The target is the periplasmic component of an ABC-type sugar transport system from Rubellimicrobium thermophilum.

Target sequence: MIAFCHSGVYAVHRDRIRGFSEEMARRAPHLPLARVLFHGDDGDEARVLLREALRIWPDLAGFYNAGGANGALAEELARHPAGHEIFFVGHELTDRSGRALREGIMDVVLDQMPEAQARRAVDLMLHRLGFLKEPVGNPPIRFVTLTAANV

Starting minibinder sequence: SDVEELRRLIARVKNPKVRAGLEIVLRFAEKFDGRTMYRFLRAVVELLEEYIARAGPGAEKLRAIIEVLREFLDRNARRYRSQ

Co-folded model of the target and the binder:
Amino acid sequence: MIAFCHSGVYAVHRDRIRGFSEEMARRAPHLPLARVLFHGDDGDEARVLLREALRIWPDLAGFYNAGGANGALAEELARHPAGHEIFFVGHELTDRSGRALREGIMDVVLDQMPEAQARRAVDLMLHRLGFLKEPVGNPPIRFVTLTAANV
Amino acid sequence: SDVEELRRLIARVKNPKVRAGLEIVLRFAEKFDGRTMYRFLRAVVELLEEYIARAGPGAEKLRAIIEVLREFLDRNARRYRSQ
Repeated sequence: MIAFCHSGVYAVHRDRIRGFSEEMARRAPHLPLARVLFHGDDGDEARVLLREALRIWPDLAGFYNAGGANGALAEELARHPAGHEIFFVGHELTDRSGRALREGIMDVVLDQMPEAQARRAVDLMLHRLGFLKEPVGNPPIRFVTLTAANV
Repeated sequence: SDVEELRRLIARVKNPKVRAGLEIVLRFAEKFDGRTMYRFLRAVVELLEEYIARAGPGAEKLRAIIEVLREFLDRNARRYRSQ
């Protein structure tokens, strides 16, 4: 297994990599995290790094992308002869990652639901400013796990 | 960072209610990377514009909030709009 992220500048990316590493060590110690690669959310750099990783680890079971550039990674993986056999997990639903899920090149996308969070933020703001009279609940908005089955 | 850029724009706001509204938005935005934060802020502006369109007059504070958020979105549109 390998992981990708931007550069470690985003706390959310660091937290994702730490959580992934800890879960892999606990649940699947036979699939060690061999490397974390930094693509800077740059699509061209992401393609180069994935191409090299597939050369270095020809038996790679899967990879996890904590950052952006899912579209570039999916396109590069789709060009690889065994690309559909490699497990690919990423974050944030876009037109490109949704297409990659439907095509079977990506297996899982975890989405933060930013549009749902925007509705919550607006409702809280409207209440705070007196435009809404009813109290607004703020229960946590959970990640949504997306696959080919529900995208 | 994108969050620090937004915080700096908010810091220029003098009206305490406008600032309070923007601080709510900032608290949500801090949970995202730059691309997802942009997605989030676009959605906030769209929802506020829909509300103002139905609510009619008396929404000057909401327009002021939209102006701050649109300044951020415009500065960052080239980086994120086409990704």

All structures and binding outcomes here come from computation rather than experiment.

## Mutant 1

Q: In what direction, if any, does binding move on changing the binder's aspartate 2 to proline, phenylalanine 32 to methionine, arginine 35 to leucine and leucine 47 to phenylalanine?

A: Upward, by prediction, and this becomes the baseline for further mutations. Pro2 settles against target Tyr10, and Leu35 gains contact with target Glu92. Phe47 puts a larger hydrophobic group on the same target patch of Ala118, Arg119 and Val122, while Met32 keeps only target Gln117. Binder Arg79 and Tyr80 also gain hydrogen bonds to the target's Gly40 backbone and Asp41. No single mutation can take the credit.

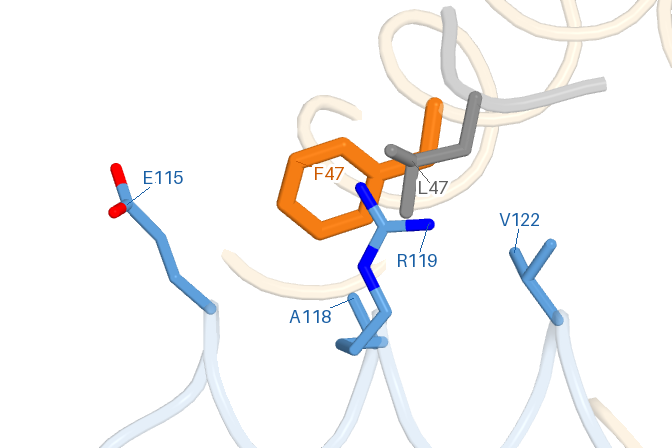
Leucine 47 to phenylalanine, with the old side chain gray, the new one orange, and target Glu115, Ala118, Arg119 and Val122 blue. Here and below, any dashes link polar atoms that lie close in one sampled model; the discussion ignores those that don't recur across predictions.

## Mutant 2

Q: Is it true that changing lysine 17 to methionine, lysine 31 to phenylalanine, aspartate 33 to glutamate and glycine 58 to tyrosine leaves binding unaffected?

A: No, predicted binding drops. The binder's loop residue Asp33 hydrogen bonds to target His13 and forms a salt bridge with target Arg16. Glutamate has the same charge but is longer, and here loses these links. That may outweigh Tyr58's new packing against target Phe131.

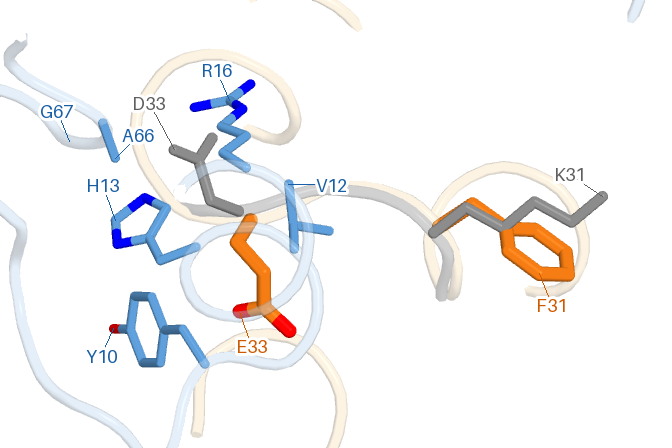
Aspartate 33 to glutamate and lysine 31 to phenylalanine, near target Tyr10, Val12, His13 and Arg16.

## Mutant 3

Q: May I ask whether changing leucine 35 to isoleucine, tyrosine 51 to alanine and glutamine 83 to tryptophan is bad news for binding?

A: Yes, the prediction is bad news. Ala51, in helix 3, no longer reaches target Phe131. At the binder's tip, Trp83 lies against the target but gives up glutamine's hydrogen bonds to target Asp41, Ala69 and Thr94. Either loss could contribute.

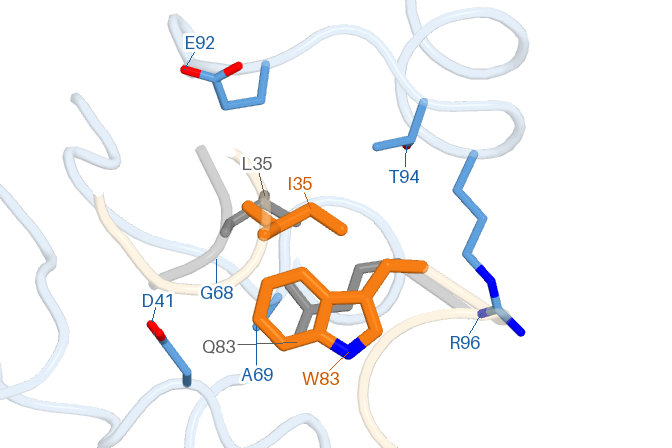
Glutamine 83 to tryptophan and leucine 35 to isoleucine, near target Asp41, Ala69, Glu92 and Thr94.

## Mutant 4

Q: Does changing phenylalanine 28 to leucine, lysine 31 to arginine and alanine 59 to proline enhance affinity over the baseline?

A: No, computed affinity is diminished. Phe28, in helix 2, spreads across target Gln117, Arg120, Ala121 and Leu124, whereas leucine reaches only Ala121. Pro59's new contact with target Phe131 apparently cannot compensate.

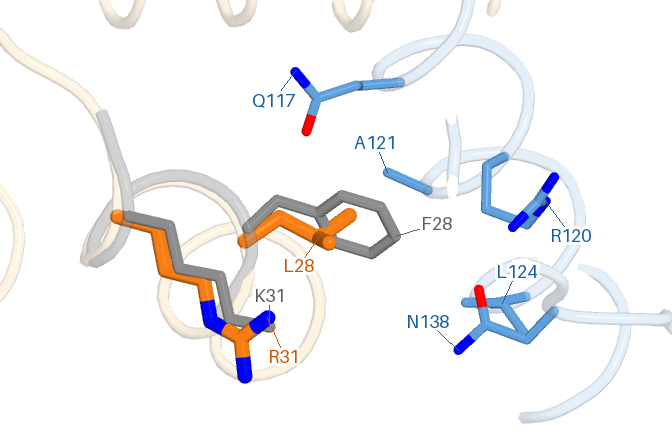
Phenylalanine 28 to leucine and lysine 31 to arginine, with target Gln117, Arg120, Ala121 and Leu124.

## Mutant 5

Q: Can I change isoleucine 24 to glutamate, phenylalanine 47 to glutamate, serine 82 to arginine and glutamine 83 to arginine without losing binding?

A: No, binding is expected to drop. Glu24 and Glu47 form salt bridges with target Arg128 and Arg119 but leave target Leu124 and Ala118, and the binder's tail loses its hydrogen bonds. Surface charge pairs, which compete with water, seem a poor exchange.

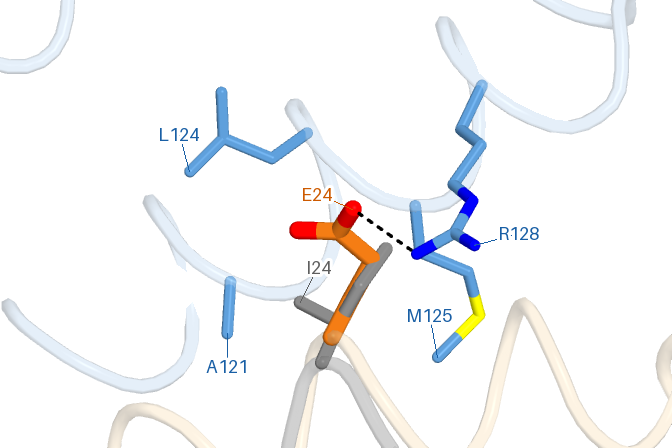
Isoleucine 24 to glutamate, beside target Ala121, Leu124, Met125 and Arg128.

## Mutant 6

Q: What is the expected outcome of changing alanine 20 to glutamate, phenylalanine 28 to lysine, arginine 39 to lysine and glutamine 83 to threonine?

A: Binding is predicted to be impaired. Lys28 covers less of the target helix, Lys39 lacks arginine's salt bridges to target Glu92 and Asp111, and Thr83 has no lasting contact. Together these probably outweigh Glu20's new salt bridge to target Arg128.

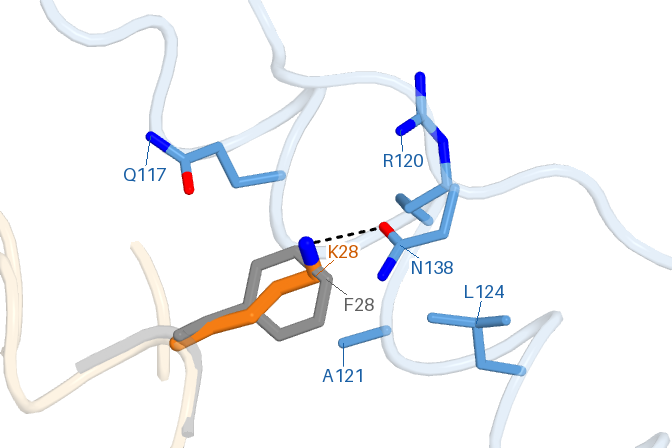
Phenylalanine 28 to lysine, beside target Gln117, Arg120, Ala121 and Asn138.

## Mutant 7

Q: Which way, if any, does alanine 20 to serine move binding?

A: Predicted binding stays about where it is, and the mutation is not kept. Alanine only grazes target Arg128, while serine hydrogen bonds to it. The bond may merely replace one to water, or be offset by binder Arg27 now lying near that same positive charge.

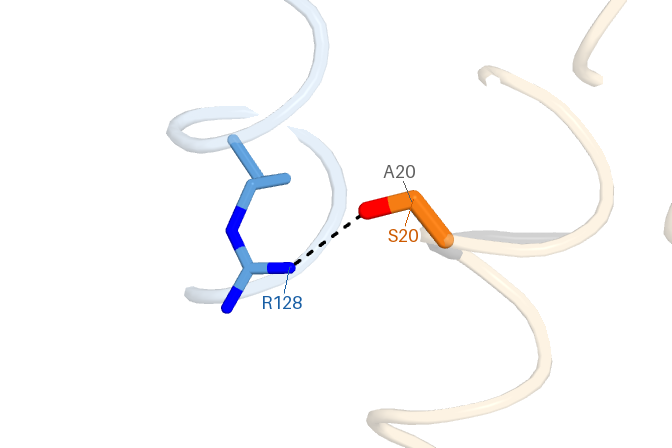
Alanine 20 to serine, beside target Arg128.

## Mutant 8

Q: Is binding unaffected by changing proline 2 to alanine, leucine 35 to isoleucine and tyrosine 80 to phenylalanine?

A: No, modelled binding falls. Phe80, in helix 4, lacks tyrosine's hydroxyl and loses its hydrogen bond and packing with target Asp41. Ala2 lets go of target Tyr10. Ile35 still touches target Glu92, making it the less likely cause.

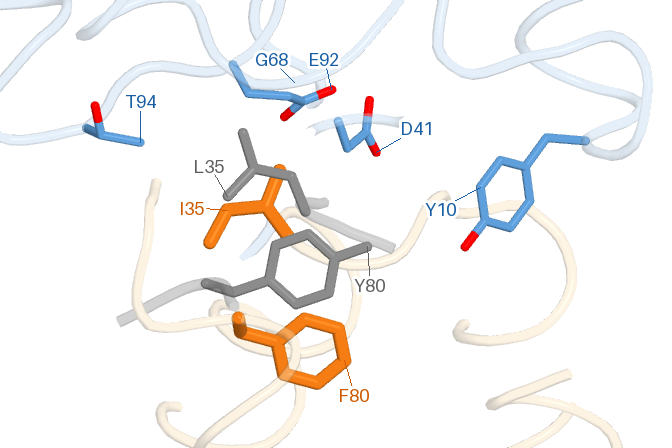
Leucine 35 to isoleucine and tyrosine 80 to phenylalanine, near target Tyr10, Asp41 and Glu92.

## Mutant 9

Q: Is leucine 41 to serine bad news for binding?

A: No, the prediction is good news, and this becomes the baseline. Neither side chain at this helix 3 position has a lasting target contact. Elsewhere, the binder's Gly34 backbone gains a hydrogen bond to target Tyr10, and binder Arg79 settles against target Asp41. The effect is presumably indirect, perhaps a shift in how the helices sit.

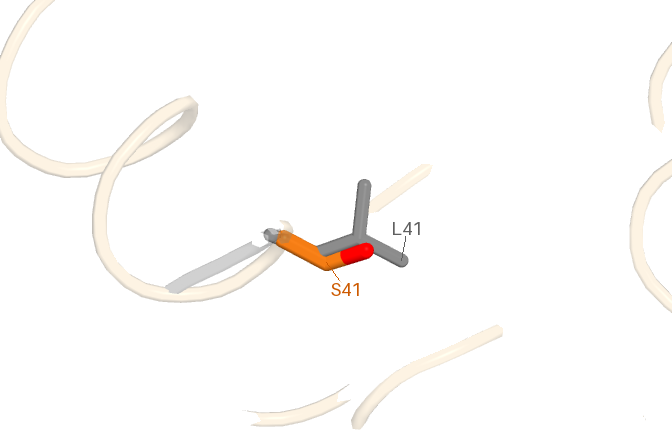
Leucine 41 to serine, with no target residue near enough to draw.

## Mutant 10

Q: Is affinity enhanced by changing aspartate 33 to glutamate, valine 44 to lysine, lysine 61 to arginine and tyrosine 80 to phenylalanine?

A: No, predicted affinity is diminished. Glu33 and Arg61 find hydrogen bonds to the target backbone, but Glu33 leaves target His13 and Arg16, and Phe80 loses the hydrogen bond to target Asp41. Lys44 also brings a charge to hydrophobic target Ala118 and Val122, probably at a cost.

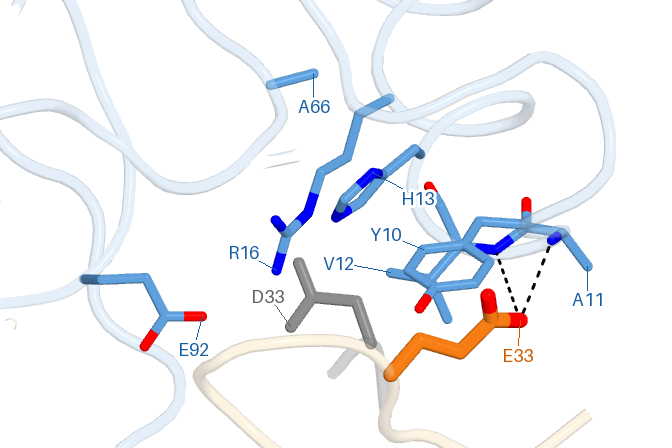
Aspartate 33 to glutamate, beside target Tyr10, Ala11, His13 and Arg16.

## Mutant 11

Q: Can I order the mutant with lysine 17 to methionine, valine 44 to methionine and glutamine 83 to valine without worrying about binding?

A: No, predicted binding drops. The methionines add packing against target Leu129 and Ala121, but binder Ile24 and Leu48 lose target Leu124 and Met125. Val83 has no amide to hydrogen bond with the backbone of target Asp41 and Ala69, which plausibly adds to the loss.

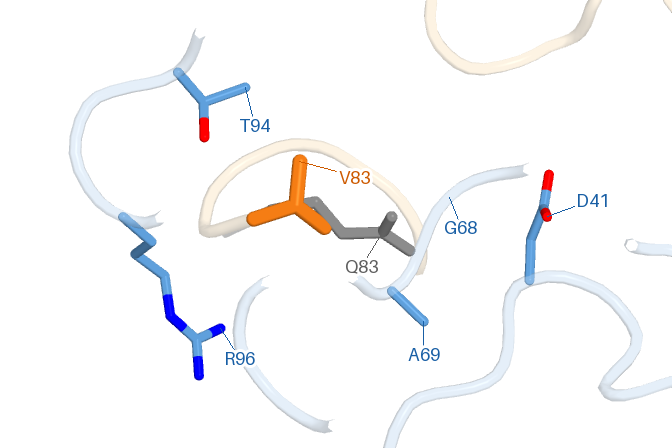
Glutamine 83 to valine, near target Asp41, Ala69 and Thr94.

## Mutant 12

Q: What should I expect from changing aspartate 33 to glutamate, leucine 35 to lysine, phenylalanine 40 to leucine and tyrosine 51 to glutamate?

A: Computed binding is greatly impaired. Leu40 loses target Ala121, Lys35 shifts from target Glu92 to Thr94, and Glu51 trades target Phe131 for a salt bridge with Arg119. Glu33 keeps target His13 and Arg16 this time, but sits near target Asp41 as well as Glu92. Repulsion and lost aromatic packing may add up.

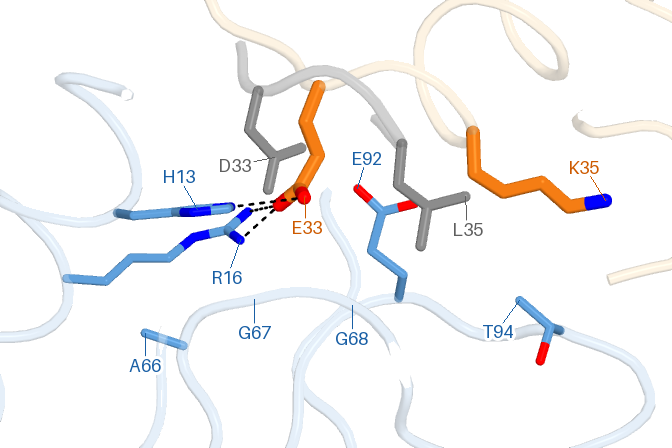
Aspartate 33 to glutamate and leucine 35 to lysine, near target His13, Arg16, Glu92 and Thr94.

## Mutant 13

Q: In what direction, if any, does binding move with asparagine 15 to aspartate, isoleucine 24 to glutamate, phenylalanine 28 to tyrosine and glutamine 83 to arginine?

A: Sharply downward, by prediction. Glu24 pairs with target Arg128 but gives up isoleucine's packing, and Tyr28 loses target Arg120 and Leu124. Helix 2 thus seems to shed much of its hydrophobic grip, while Arg83 loses glutamine's hydrogen bonds. Asp15 stays off the interface.

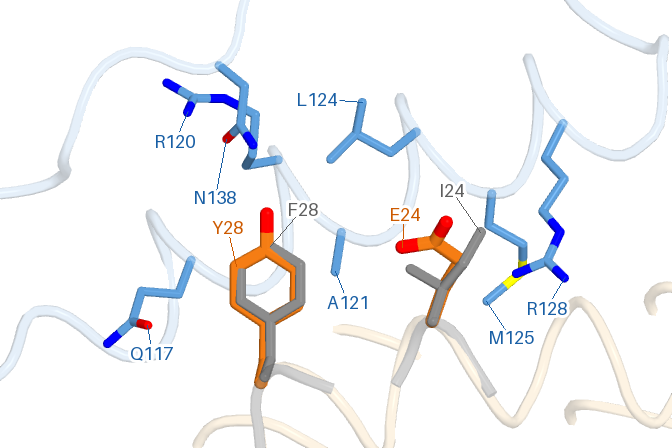
Phenylalanine 28 to tyrosine and isoleucine 24 to glutamate, along target Arg120, Ala121, Leu124 and Arg128.

## Mutant 14

Q: Is it true that changing aspartate 33 to methionine, arginine 39 to glutamate and valine 44 to alanine makes no difference to binding?

A: No, modelled binding drops steeply. Arg39, in helix 3, forms salt bridges with target Glu92, Asp111 and Glu115, an acidic cluster that probably repels glutamate. Met33 touches target His13 and Arg16 without aspartate's polar bonds, and Ala44 hardly reaches target Ala118 and Val122.

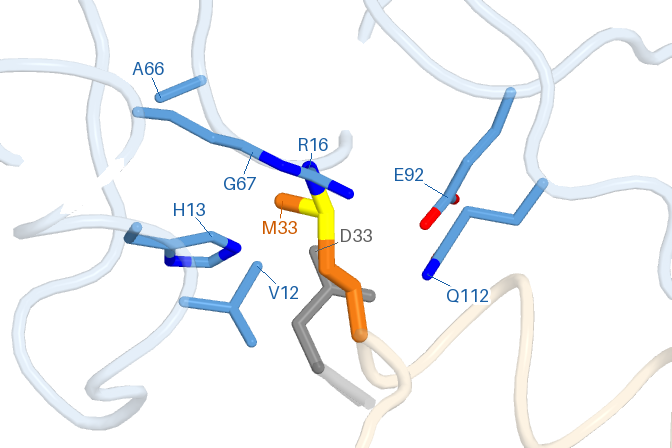
Aspartate 33 to methionine, beside target His13, Arg16, Gly67 and Glu92.

## Mutant 15

Q: May I ask whether changing alanine 20 to threonine, isoleucine 24 to alanine, aspartate 33 to tyrosine and leucine 35 to isoleucine is bad news?

A: Yes, predicted binding weakens. Ala24 appears too short to reach the target helix. Tyr33 hydrogen bonds to target Asp41 but forfeits the polar links to target His13 and Arg16. Extra packing by Thr20 and Ile35 seems insufficient to compensate.

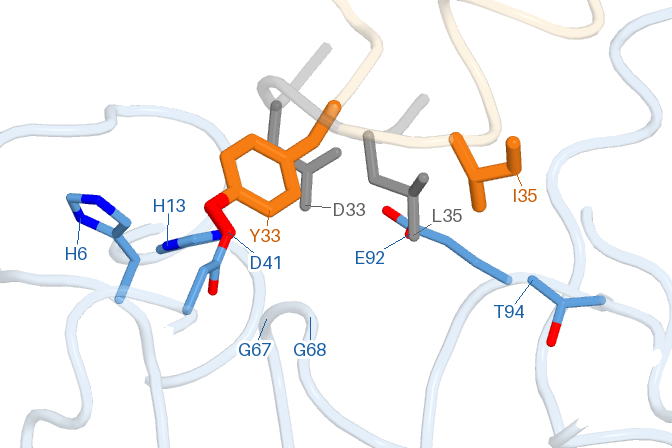
Aspartate 33 to tyrosine and leucine 35 to isoleucine, near target His13, Asp41, Glu92 and Thr94.

## Mutant 16

Q: Does the mutant with phenylalanine 28 to methionine, leucine 35 to isoleucine, phenylalanine 40 to isoleucine and leucine 48 to valine show enhanced affinity?

A: No, predicted affinity is comparable, and the baseline stays. Met28 holds target Gln117, Arg120 and Ala121, though not Leu124. Ile40 trades target Ala121 for Pro114, Ile35 adds target Gly68, and Val48 loses target Met125. These swaps may be tolerated because they stay hydrophobic and preserve most of the coverage.

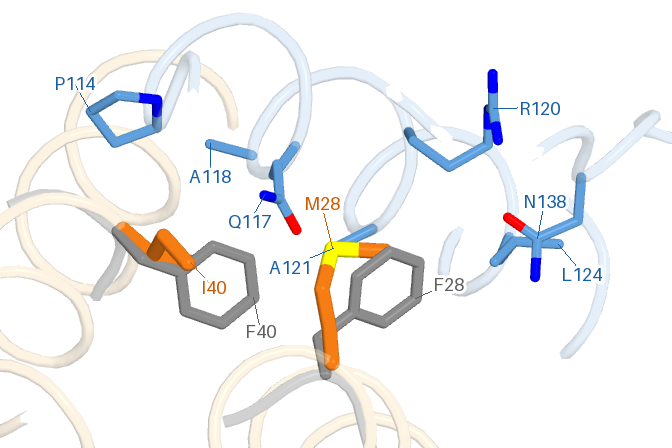
Phenylalanine 28 to methionine and phenylalanine 40 to isoleucine, along target Pro114, Gln117, Arg120 and Ala121.

## Mutant 17

Q: Can I change asparagine 15 to aspartate, arginine 39 to leucine and phenylalanine 40 to tryptophan without losing binding?

A: Yes, binding is predicted to improve, and this becomes the baseline. Trp40 keeps target Gln117, Ala118 and Ala121, adds Pro114, and hydrogen bonds to the Gln117 backbone, which phenylalanine's ring cannot do. Leu39 gives up the salt bridges and rests on target Glu92, Thr94 and Pro114, so a positive charge is dispensable here. Asp15 stays off the interface, which suggests the gain comes from the other mutations, although their shares are unknown.

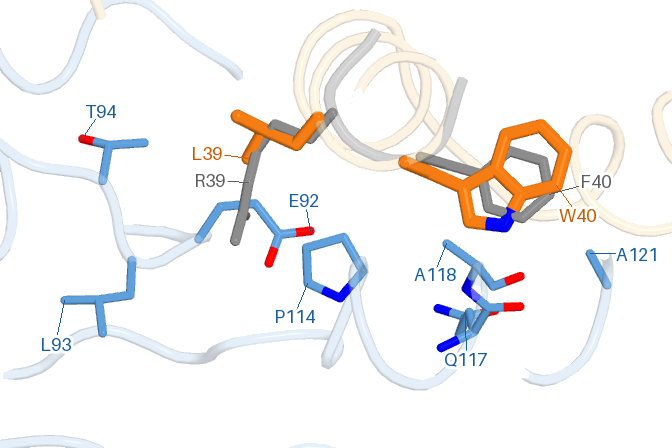
Arginine 39 to leucine and phenylalanine 40 to tryptophan, near target Glu92, Thr94, Pro114 and Gln117.

## Mutant 18

Q: What is the expected outcome of serine 82 to alanine?

A: Computed binding is comparable, and the baseline keeps serine. This tail residue hydrogen bonds to target Arg96 through its backbone. Alanine does the same, which likely explains why the hydroxyl is not missed.

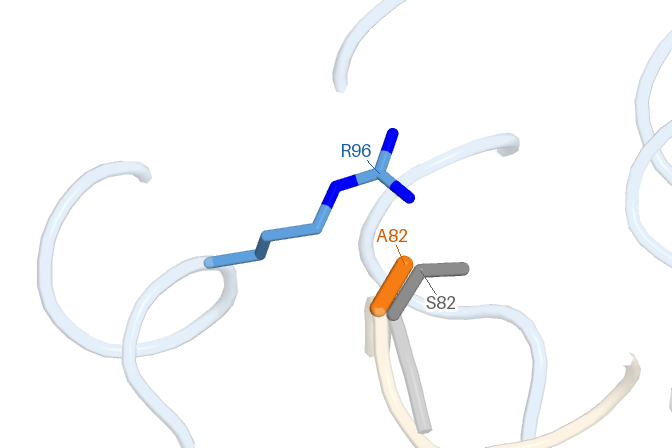
Serine 82 to alanine, beside target Arg96.

## Mutant 19

Q: Which way, if any, does binding move with valine 25 to isoleucine, aspartate 33 to serine and valine 44 to tyrosine?

A: Downward, by prediction. Short, neutral Ser33 only brushes target His13 and Arg16. Tyr44 contacts target Ala121 instead of Ala118, while binder Ile24 and Phe28 lose some packing, perhaps crowded by the ring.

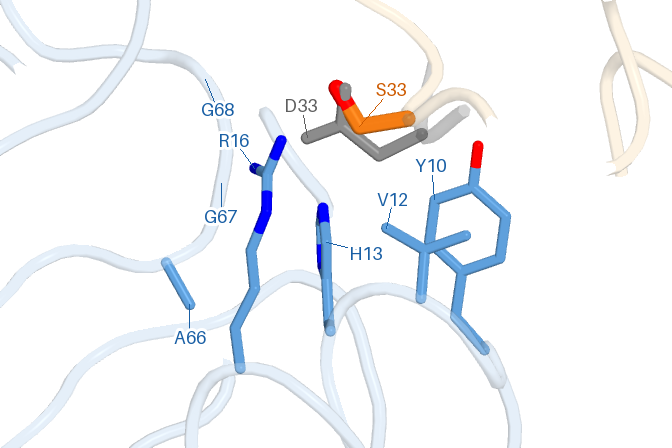
Aspartate 33 to serine, near target Tyr10, Val12, His13 and Arg16.

## What this target wants

The best design is mutant 17, which also carries the mutations of mutants 1 and 9. It is predicted to bind far better than the start, with a confidently modelled interface.

Final sequence: SPVEELRRLIARVKDPKVRAGLEIVLRFAEKMDGLTMYLWSRAVVEFLEEYIARAGPGAEKLRAIIEVLREFLDRNARRYRSQ

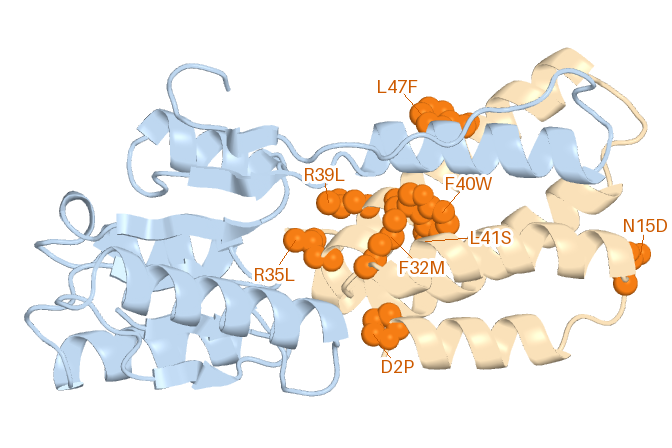
The final complex, with the target pale blue, the binder pale orange and side chains that differ from the start as orange spheres.

The predictions favor a broad hydrophobic face along the target from Pro114 to Phe131. The binder supplies aliphatic side chains at Ile24, Val44, Leu48, Leu62 and Ile65, and rings at Phe28, Trp40, Phe47 and Tyr51, with Trp40 adding a hydrogen bond. Binder Leu35 and Leu39 extend the packing to target Glu92, and Pro2 meets target Tyr10.

Around that face, they favor well-fitted polar groups: binder Asp33 for target His13 and Arg16, and binder Arg79, Tyr80 and Gln83 for the target loops bearing Gly40, Asp41 and Ala69. They also favor serine at binder position 41, away from the interface.

They disfavor replacing binder Asp33, Tyr80 or Gln83, shrinking Ile24 or Tyr51, placing an acid at position 39, and trading hydrophobic packing for salt bridges. These mutations appear only in combinations, so each warning is an inference.